Substitutions in a minibinder against the putative serine protease PepD

The target is PepD, a putative serine protease from Micromonosporaceae, and the sequence shown may be one domain of it. The binder has 89 residues. Every structure and outcome here is computed, and none is measured.

Target sequence: MLVLGSGTSGALVAERMAGGGTPLAAATTSIDSLSGVVAAVSPSIVTVQVDGSGGTVLGSGVVLDADGLILTNAHVVASGGRATVELADGRTAPATVVGRDSRADLALLRASGLSGLTPATLGSDATLHVGDAVLAFGSPLGLAGTVTSGIVSALGRSVDDLSGLVQTDAAINHGNSGGALVDTAGRVVGINVAIATTGEDSGSIGLGFAIPVDTVRAVVARLQA

Starting design: MRRKLSEEQEELAREAARAAARKEAEKIIKKKGLKKKPKIEIEVKRVSPPDGGPVSSSDDGVFYFVADVDIKYEDGEEKVRIPLKVEYI

Predicted complex (target, then binder):
């Protein structure tokens, strides 16, 4: 366990006092930190590898239950090839696509033979506001997850099919496709899906986009019904 | 099946392009320092890749758009055309 950071009183450490003086009261400090969020969330982020005749696709996924239900992007698994999931602790398992919504770009996998996984905590669109700090998680290599930081840059309006994407300036790339966009409380607020750049040079800005967590909930419920 | 996925991917890509165009429009507005927020209207059109391939050509989840943005101020309007690339990751 790392030393607790700041977050409450900057009070004292319980050290052994020498001599006949009065023992100094121990103080406990608790710090919520981005590294603490990373440590709490990373076990729920997996690498998804799909091997087909056209080659290998790598993406990320999010653990939804302890028994191997994994959420990823539909485009990661679109080839129909053999899917393999690698956990943060290095365990690997074959996986099958058990549901897919190509319009929402979400898919559910069942990784076989796994138990004791750490499910992600899903948040709510209602608690997310422009300017909120977020972390983008992905683990395409399986050995060291990619975590980038940023803010919610914009929130769209919900419409029937996919409007209302979460925009972020956290760096989103192929390494975190299908991974989680997470708030500072460690709750998933979106699933990373796409980037947009202006112009051919990409010299302007790149915007990252995530599927909002309330859309994720609705799609997952539908796919499991 | 792969062709059907590309059509469904275009729908989400179009929404991402619209969002990116709005962000660019907001940068333009912010530089003007206006007190009242102008109305923004955005129309997104899919276009050919810059290297001249056909519009229907999809390169593994990469889409090219042009957004026609109309920014309506109290005393006029500004029209901007923004080329955009959306890439599934």
């Amino acid at each position: 366990m790392l030393v607790l950071g700041s977050g409450t009183s900057g009070a004292l450490v319980a050290e052994r006092m020498a001599g006949g003086g009065t023992p100094l009261a121990a103080a406990t400090t608790s710090i919520d930190s981005l590294s603490g969020v990373v440590a709490a969330v990373s076990p729920s982020i997996v690498t998804v590898q799909v091997d087909g005749s056209g080659g290998t696709v790598l993406g990320s996924g999010v653990v939804l239950d302890a028994d191997g239900l994994i959420l990823t992007n539909a485009h990661v698994v679109a080839s129909g090839g053999r899917a393999t999931v690698e956990l943060a602790d290095g365990r690997t398992a074959p996986a099958t696509v058990v549901g897919r919504d190509s319009r929402a770009d979400l898919a559910l996998l069942r990784a076989s033979g796994l138990s004791g996984l750490t499910p992600a905590t899903l948040g709510s669109d209602a608690t997310l506001h422009v300017g909120d700090a977020v972390l983008a998680f992905g683990s395409p290599l399986g050995l060291a997850g990619t975590v980038t930081s940023g803010i919610v840059s914009a929130l769209g309006r919900s419409v029937d099919d996919l409007s209302g994407l979460v925009q972020t300036d956290a760096a989103i790339n192929h390494g975190n496709s299908g991974g989680a966009l997470v708030d500072t409380a460690g709750r998933v607020v979106g699933i990373n899906v796409a980037i947009a750049t202006t112009g051919e040079d990409s010299g302007s800005i790149g915007l990252g986009f995530a599927i909002p967590v309330d859309t994720v909930r609705a799609v997952v419920a539908r796919l499991q019904a | 099946m792969r062709r059907k996925l590309s059509e469904e991917q275009e729908e989400l890509a179009r929404e991402a392009a619209r969002a990116a165009a709005r962000k660019e429009a907001e940068k333009i507005i912010k530089k003007k320092g206006l007190k009242k927020k102008p109305k923004i209207e955005i129309e997104v059109k899919r276009v050919s890749p810059p290297d001249g391939g056909p519009v229907s050509s999809s390169d593994d989840g990469v889409f090219y758009f042009v957004a026609d943005v109309d920014i309506k101020y109290e005393d006029g309007e500004e029209k901007v055309r923004i080329p955009l690339k959306v890439e599934y990751i």

The binder's first helix lies across the target, with Leu12 against target Leu165 and Val193, Ala16 and Ala19 against target Phe209, and Lys23 against target Leu207. Its third strand and tail, from Pro83 to Ile89, form backbone hydrogen bonds with target Gly199, Thr197, Ile195 and Val193. Each mutant is compared with the parent sequence, meaning the best design so far.

1. Ala16 to Gly ranks far lower than the parent sequence. Alanine rests against target Phe209, whereas the glycine mutant has no reliably predicted placement. Removing the methyl group probably costs both a snug nonpolar contact and some helix stability.

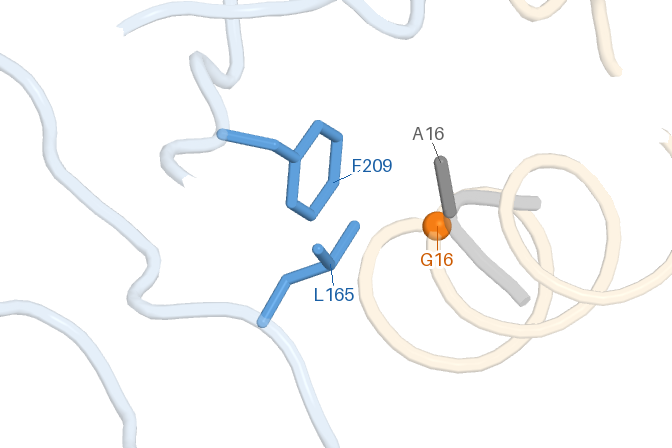
Ala16 to Gly beside target Leu165 and Phe209, with the old side chain gray, the new one orange and target residues blue, as in all close-ups. Throughout, dashed lines are the polar contacts of just the one model drawn; some don't hold up in repeat predictions, and the text doesn't count them.

2. Ile89 to Val leaves the ranking about the same. The shorter side chain keeps target Asn173, His174, Ser177 and Ile195 but gives up Ile172 and Ala194. The backbone hydrogen bond to target Val193 survives, so isoleucine's extra reach seems dispensable. The parent sequence keeps Ile89.

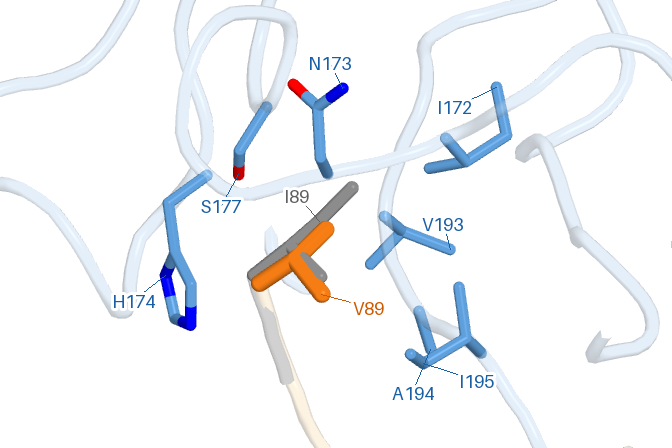
Ile89 to Val among target Ile172, Asn173, His174, Ser177, Val193, Ala194 and Ile195.

3. Arg2 to Lys, Ala19 to Pro and Ala20 to Ile together rank lower. The binder shifts: Pro19 meets target Leu207 instead of Gln167 and Phe209, Ile20 reaches target Thr198 and Ile205, and binder Lys23 and Glu24 lose their contacts. Position 2 stays clear of the target. Proline may distort the helix, but its effect is not isolated.

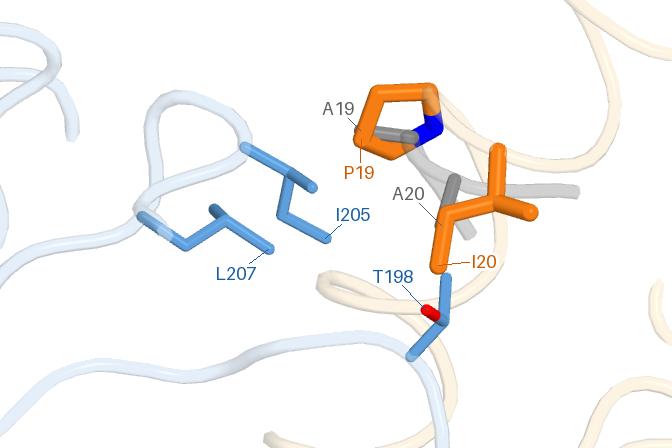
Ala19 to Pro and Ala20 to Ile near target Thr198, Ile205 and Leu207, with the old binder overlaid on the new pose.

4. With Ala20 to Leu, the ranking hardly moves. Alanine only grazes the target, while leucine settles against target Ala196, Thr197, Thr198 and Leu207. Binder Glu11 loses its salt bridge to target Arg103, which may offset the added packing. Ala20 stays.

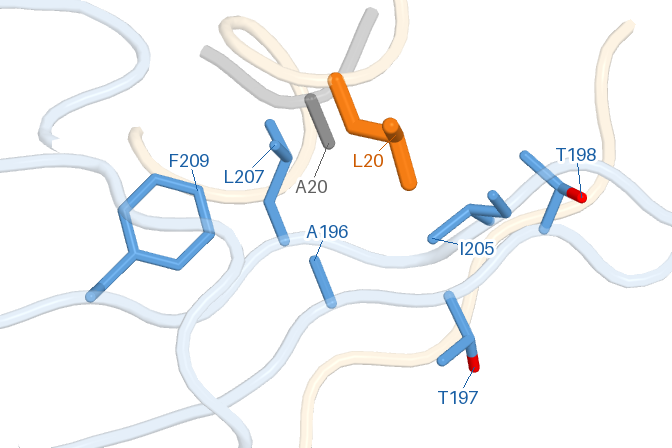
Ala20 to Leu beside target Ala196, Thr197, Thr198, Ile205, Leu207 and Phe209.

5. Lys23 to His ranks higher. Histidine keeps lysine's contact with target Leu207 and adds a hydrogen bond to target Gln167. A compact polar ring plausibly suits a spot bordered by both a hydrocarbon side chain and an amide. His23 enters the parent sequence.

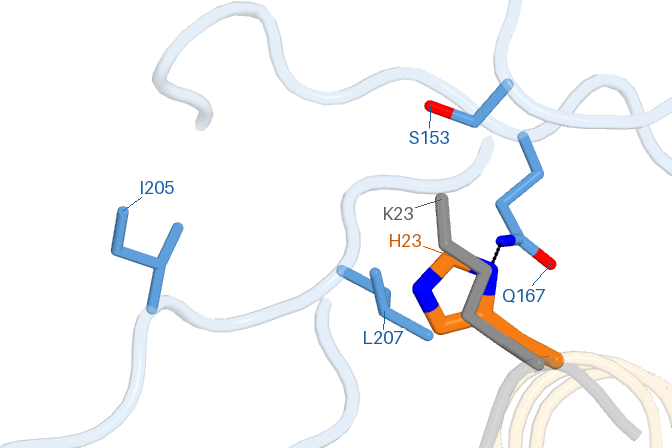
Lys23 to His near target Ser153, Gln167, Ile205 and Leu207.

6. Combining Ala20 to Phe, Arg22 to Pro and Pro50 to Val gives a mutant that ranks much lower. Phe20 reaches target Thr198 and Ile205, while positions 22 and 50 have no lasting target contact before or after. The binder moves, pulling Ala16 off target Phe209 and pairing binder Glu11 and Glu15 with target Arg157. The bulky ring or the helical proline could be responsible.

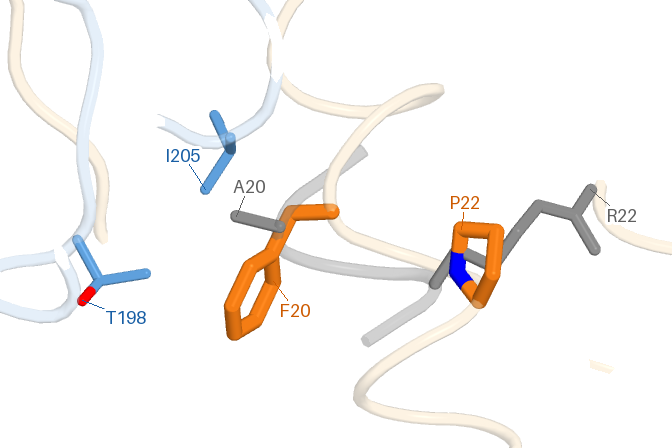
Ala20 to Phe and Arg22 to Pro, with target Thr198 and Ile205 and the old binder overlaid on the new pose.

7. Leu12 to Thr ranks far lower. Leucine packs against target Val193, but threonine merely brushes target Leu165, and binder His23 loses its hydrogen bond to target Gln167. Threonine is probably too short and polar for this hydrophobic patch, and its branching near the backbone is less suited to a helix.

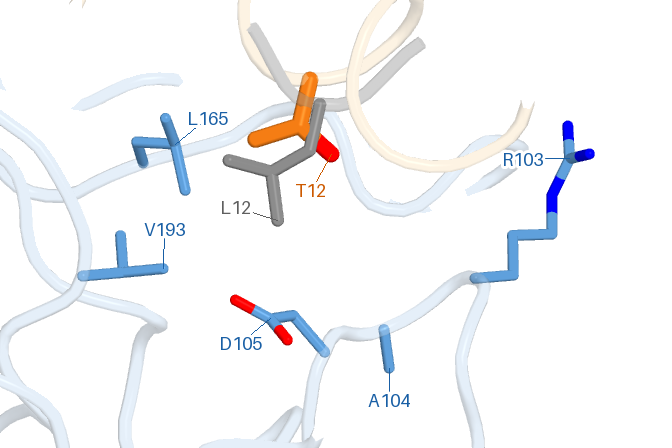
Leu12 to Thr near target Arg103, Ala104, Asp105, Leu165 and Val193.

8. Ala16 to Asp also falls far lower in rank. Where alanine meets target Phe209, aspartate leaves the complex without a dependable predicted arrangement. Burying a charge against an aromatic ring is likely costly. Together with the glycine mutant, this suggests a need for a small, nonpolar, helix-friendly residue.

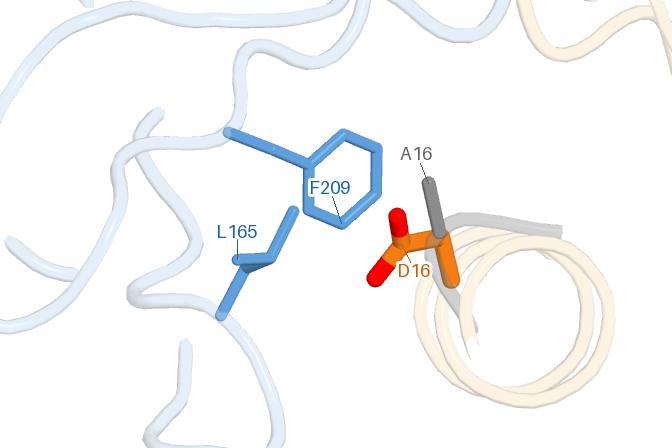
Ala16 to Asp beside target Leu165 and Phe209.

9. Ala19 to Phe yields a higher-ranking mutant. In the parent sequence, alanine touches only target Phe209. The ring keeps that contact and extends to target Ala154, Leu155, Gly156, Leu162, Leu165 and Gln167, apparently filling a largely hydrophobic pocket that alanine leaves open. Phe19 is carried forward alongside His23.

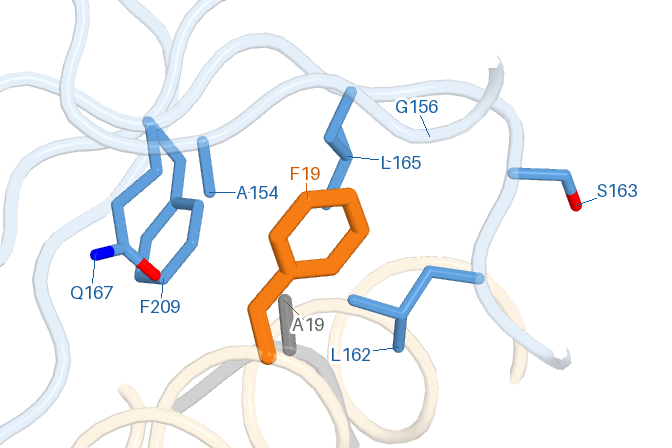
Ala19 to Phe among target Ala154, Gly156, Leu162, Ser163, Leu165, Gln167 and Phe209.

10. Glu8 to Phe, Ile82 to Gly and Tyr88 to His, made together, rank far lower. Beforehand, Glu8 contacts target Ser102, Ile82 skims target Thr198, and Tyr88 lies against target His75, Asp105 and Val193. Afterward, no trustworthy pose emerges. Glycine might loosen the strand and histidine might fill the tyrosine site poorly, but the effects cannot be separated.

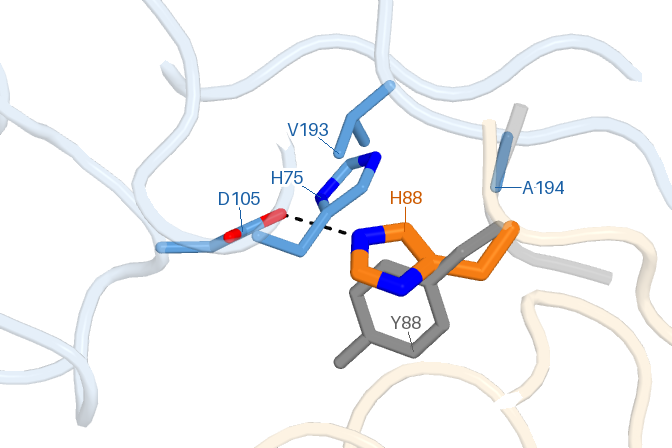
Tyr88 to His near target His75, Asp105, Val193 and Ala194.

11. Pro83 to Lys ranks much lower. Proline packs against target Gly199 and shares a backbone hydrogen bond with it, whereas lysine hardly reaches that region. The whole binder shifts, and its Glu11 trades target Arg103 for Arg157. Proline's rigid ring may hold this part of the strand in position for pairing.

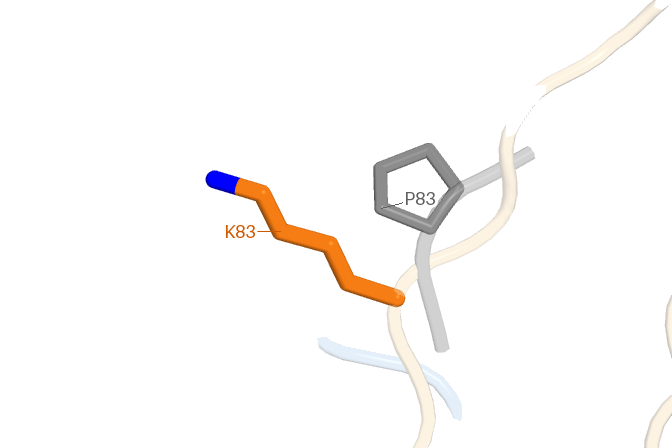
Pro83 to Lys, with the old binder overlaid on the new pose and no target residue close enough to draw.

12. For His23 to Val, the rank is far lower. Both residues contact target Leu207, and histidine's bond to target Gln167 is no longer evident in this parent sequence, so local contacts do not explain the drop. Binder Leu12 does lose target Val193, hinting that the short, branched valine alters how the helix sits.

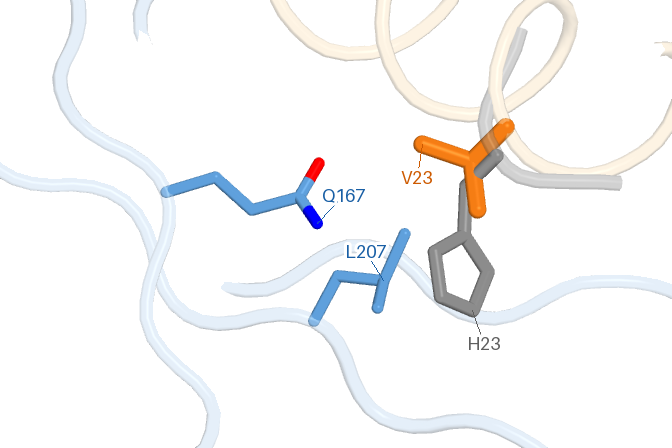
His23 to Val beside target Gln167 and Leu207.

13. Glu8 to Pro ranks about level with the parent sequence. The contact moves from target Ser102 to neighboring Arg103. Proline is often tolerated near the start of a helix, which may apply here, and the glutamate's charge appears unnecessary. Glu8 is retained.

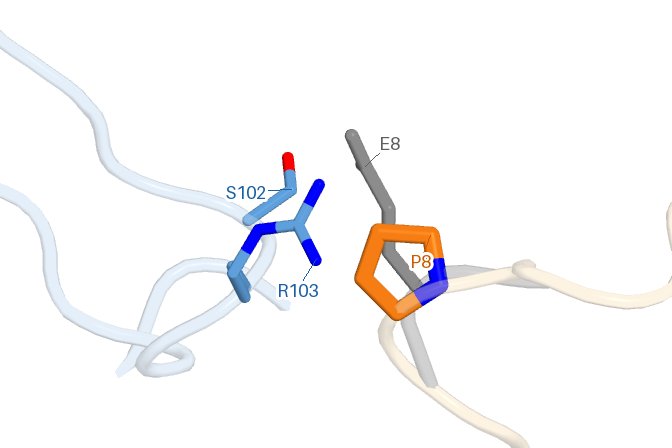
Glu8 to Pro beside target Ser102 and Arg103.

14. Phe19 to Tyr makes no real difference to the ranking. Tyrosine keeps most of the pocket contacts and adds hydrogen bonds to the backbone of target Gly156 and Leu165. Those bonds may only repay the cost of removing water from the hydroxyl, leaving the ring as the useful feature. Phe19 remains.

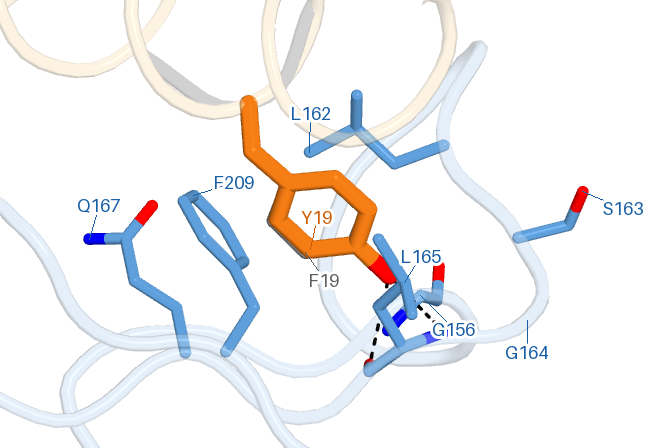
Phe19 to Tyr among target Gly156, Leu162, Ser163, Gly164, Leu165, Gln167 and Phe209.

15. Glu15 to Arg, Tyr88 to Phe and Ile89 to Val jointly rank higher. Arg15 gives up glutamate's hydrogen bond to the backbone of target Ser163 and only grazes that loop. Phe88 keeps tyrosine's contacts with target His75, Asp105 and Val193, while Val89 packs less extensively but keeps the backbone bond to target Val193. Binder Leu5 gains target Ala78, though binder Glu11, Leu12 and Phe19 give up some contact. These changes do not clearly explain the gain. Val89 alone was neutral in an earlier background, and no substitution can be singled out. All three join the parent sequence.

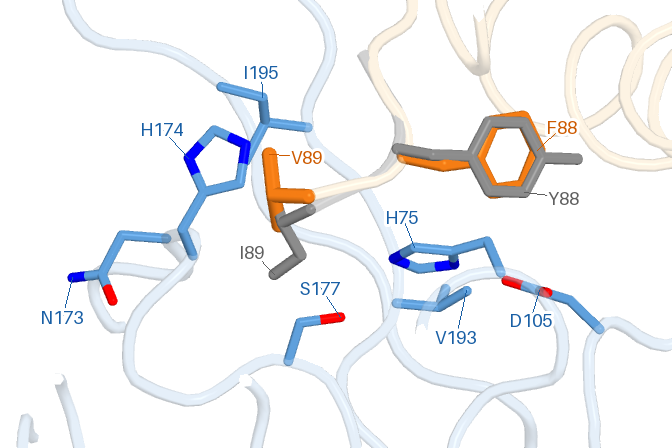
Tyr88 to Phe and Ile89 to Val among target His75, Asp105, Asn173, His174, Ser177, Val193 and Ile195.

16. Lys85 to Thr ranks much the same as the parent sequence. Both residues form a backbone hydrogen bond with target Thr197. Since that bond uses the main chain, the side chain probably matters little to it. Lys85 stays.

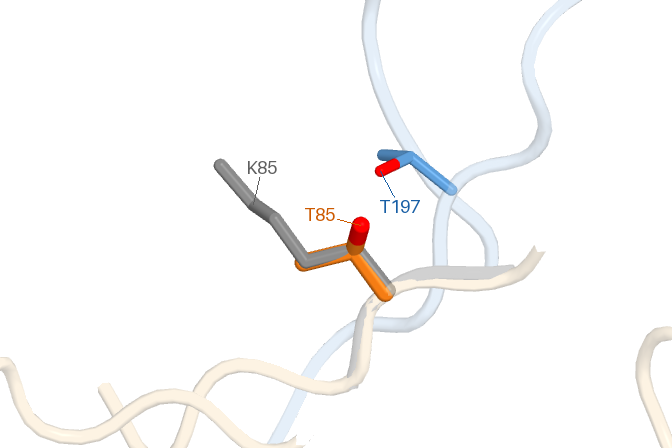
Lys85 to Thr beside target Thr197.

The best design overall is mutant 15, which carries Arg15, Phe19, His23, Phe88 and Val89. It ranks far higher than the starting design, and its interface is predicted with confidence.

Final design: MRRKLSEEQEELARRAARFAARHEAEKIIKKKGLKKKPKIEIEVKRVSPPDGGPVSSSDDGVFYFVADVDIKYEDGEEKVRIPLKVEFV

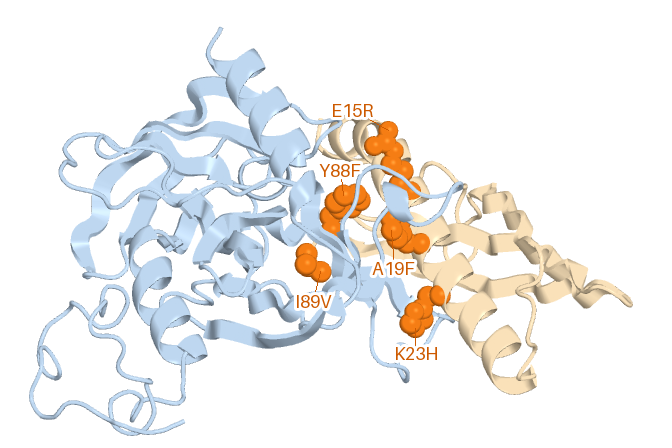
The final complex, with the target pale blue, the binder pale orange and side chains that differ from the start as orange spheres.

Against this target, the predictions favor a helix seated on the hydrophobic surface formed by target Leu162, Leu165, Leu207 and Phe209. On the binder, they favor a sizable nonpolar side chain such as leucine at 12, alanine at 16, a phenylalanine or tyrosine ring at 19, and histidine over lysine or valine at 23. They also favor a strand that pairs by its backbone with the target from Val193 to Gly199, with proline at 83, phenylalanine or tyrosine at 88, and valine or isoleucine at 89. Positions 8, 20 and 85 each tolerate a replacement without gaining from it.

The predictions disfavor glycine or aspartate at 16, threonine at 12, valine at 23 and lysine at 83. Proline in the middle of the helix also deserves caution, although it appears only alongside other substitutions.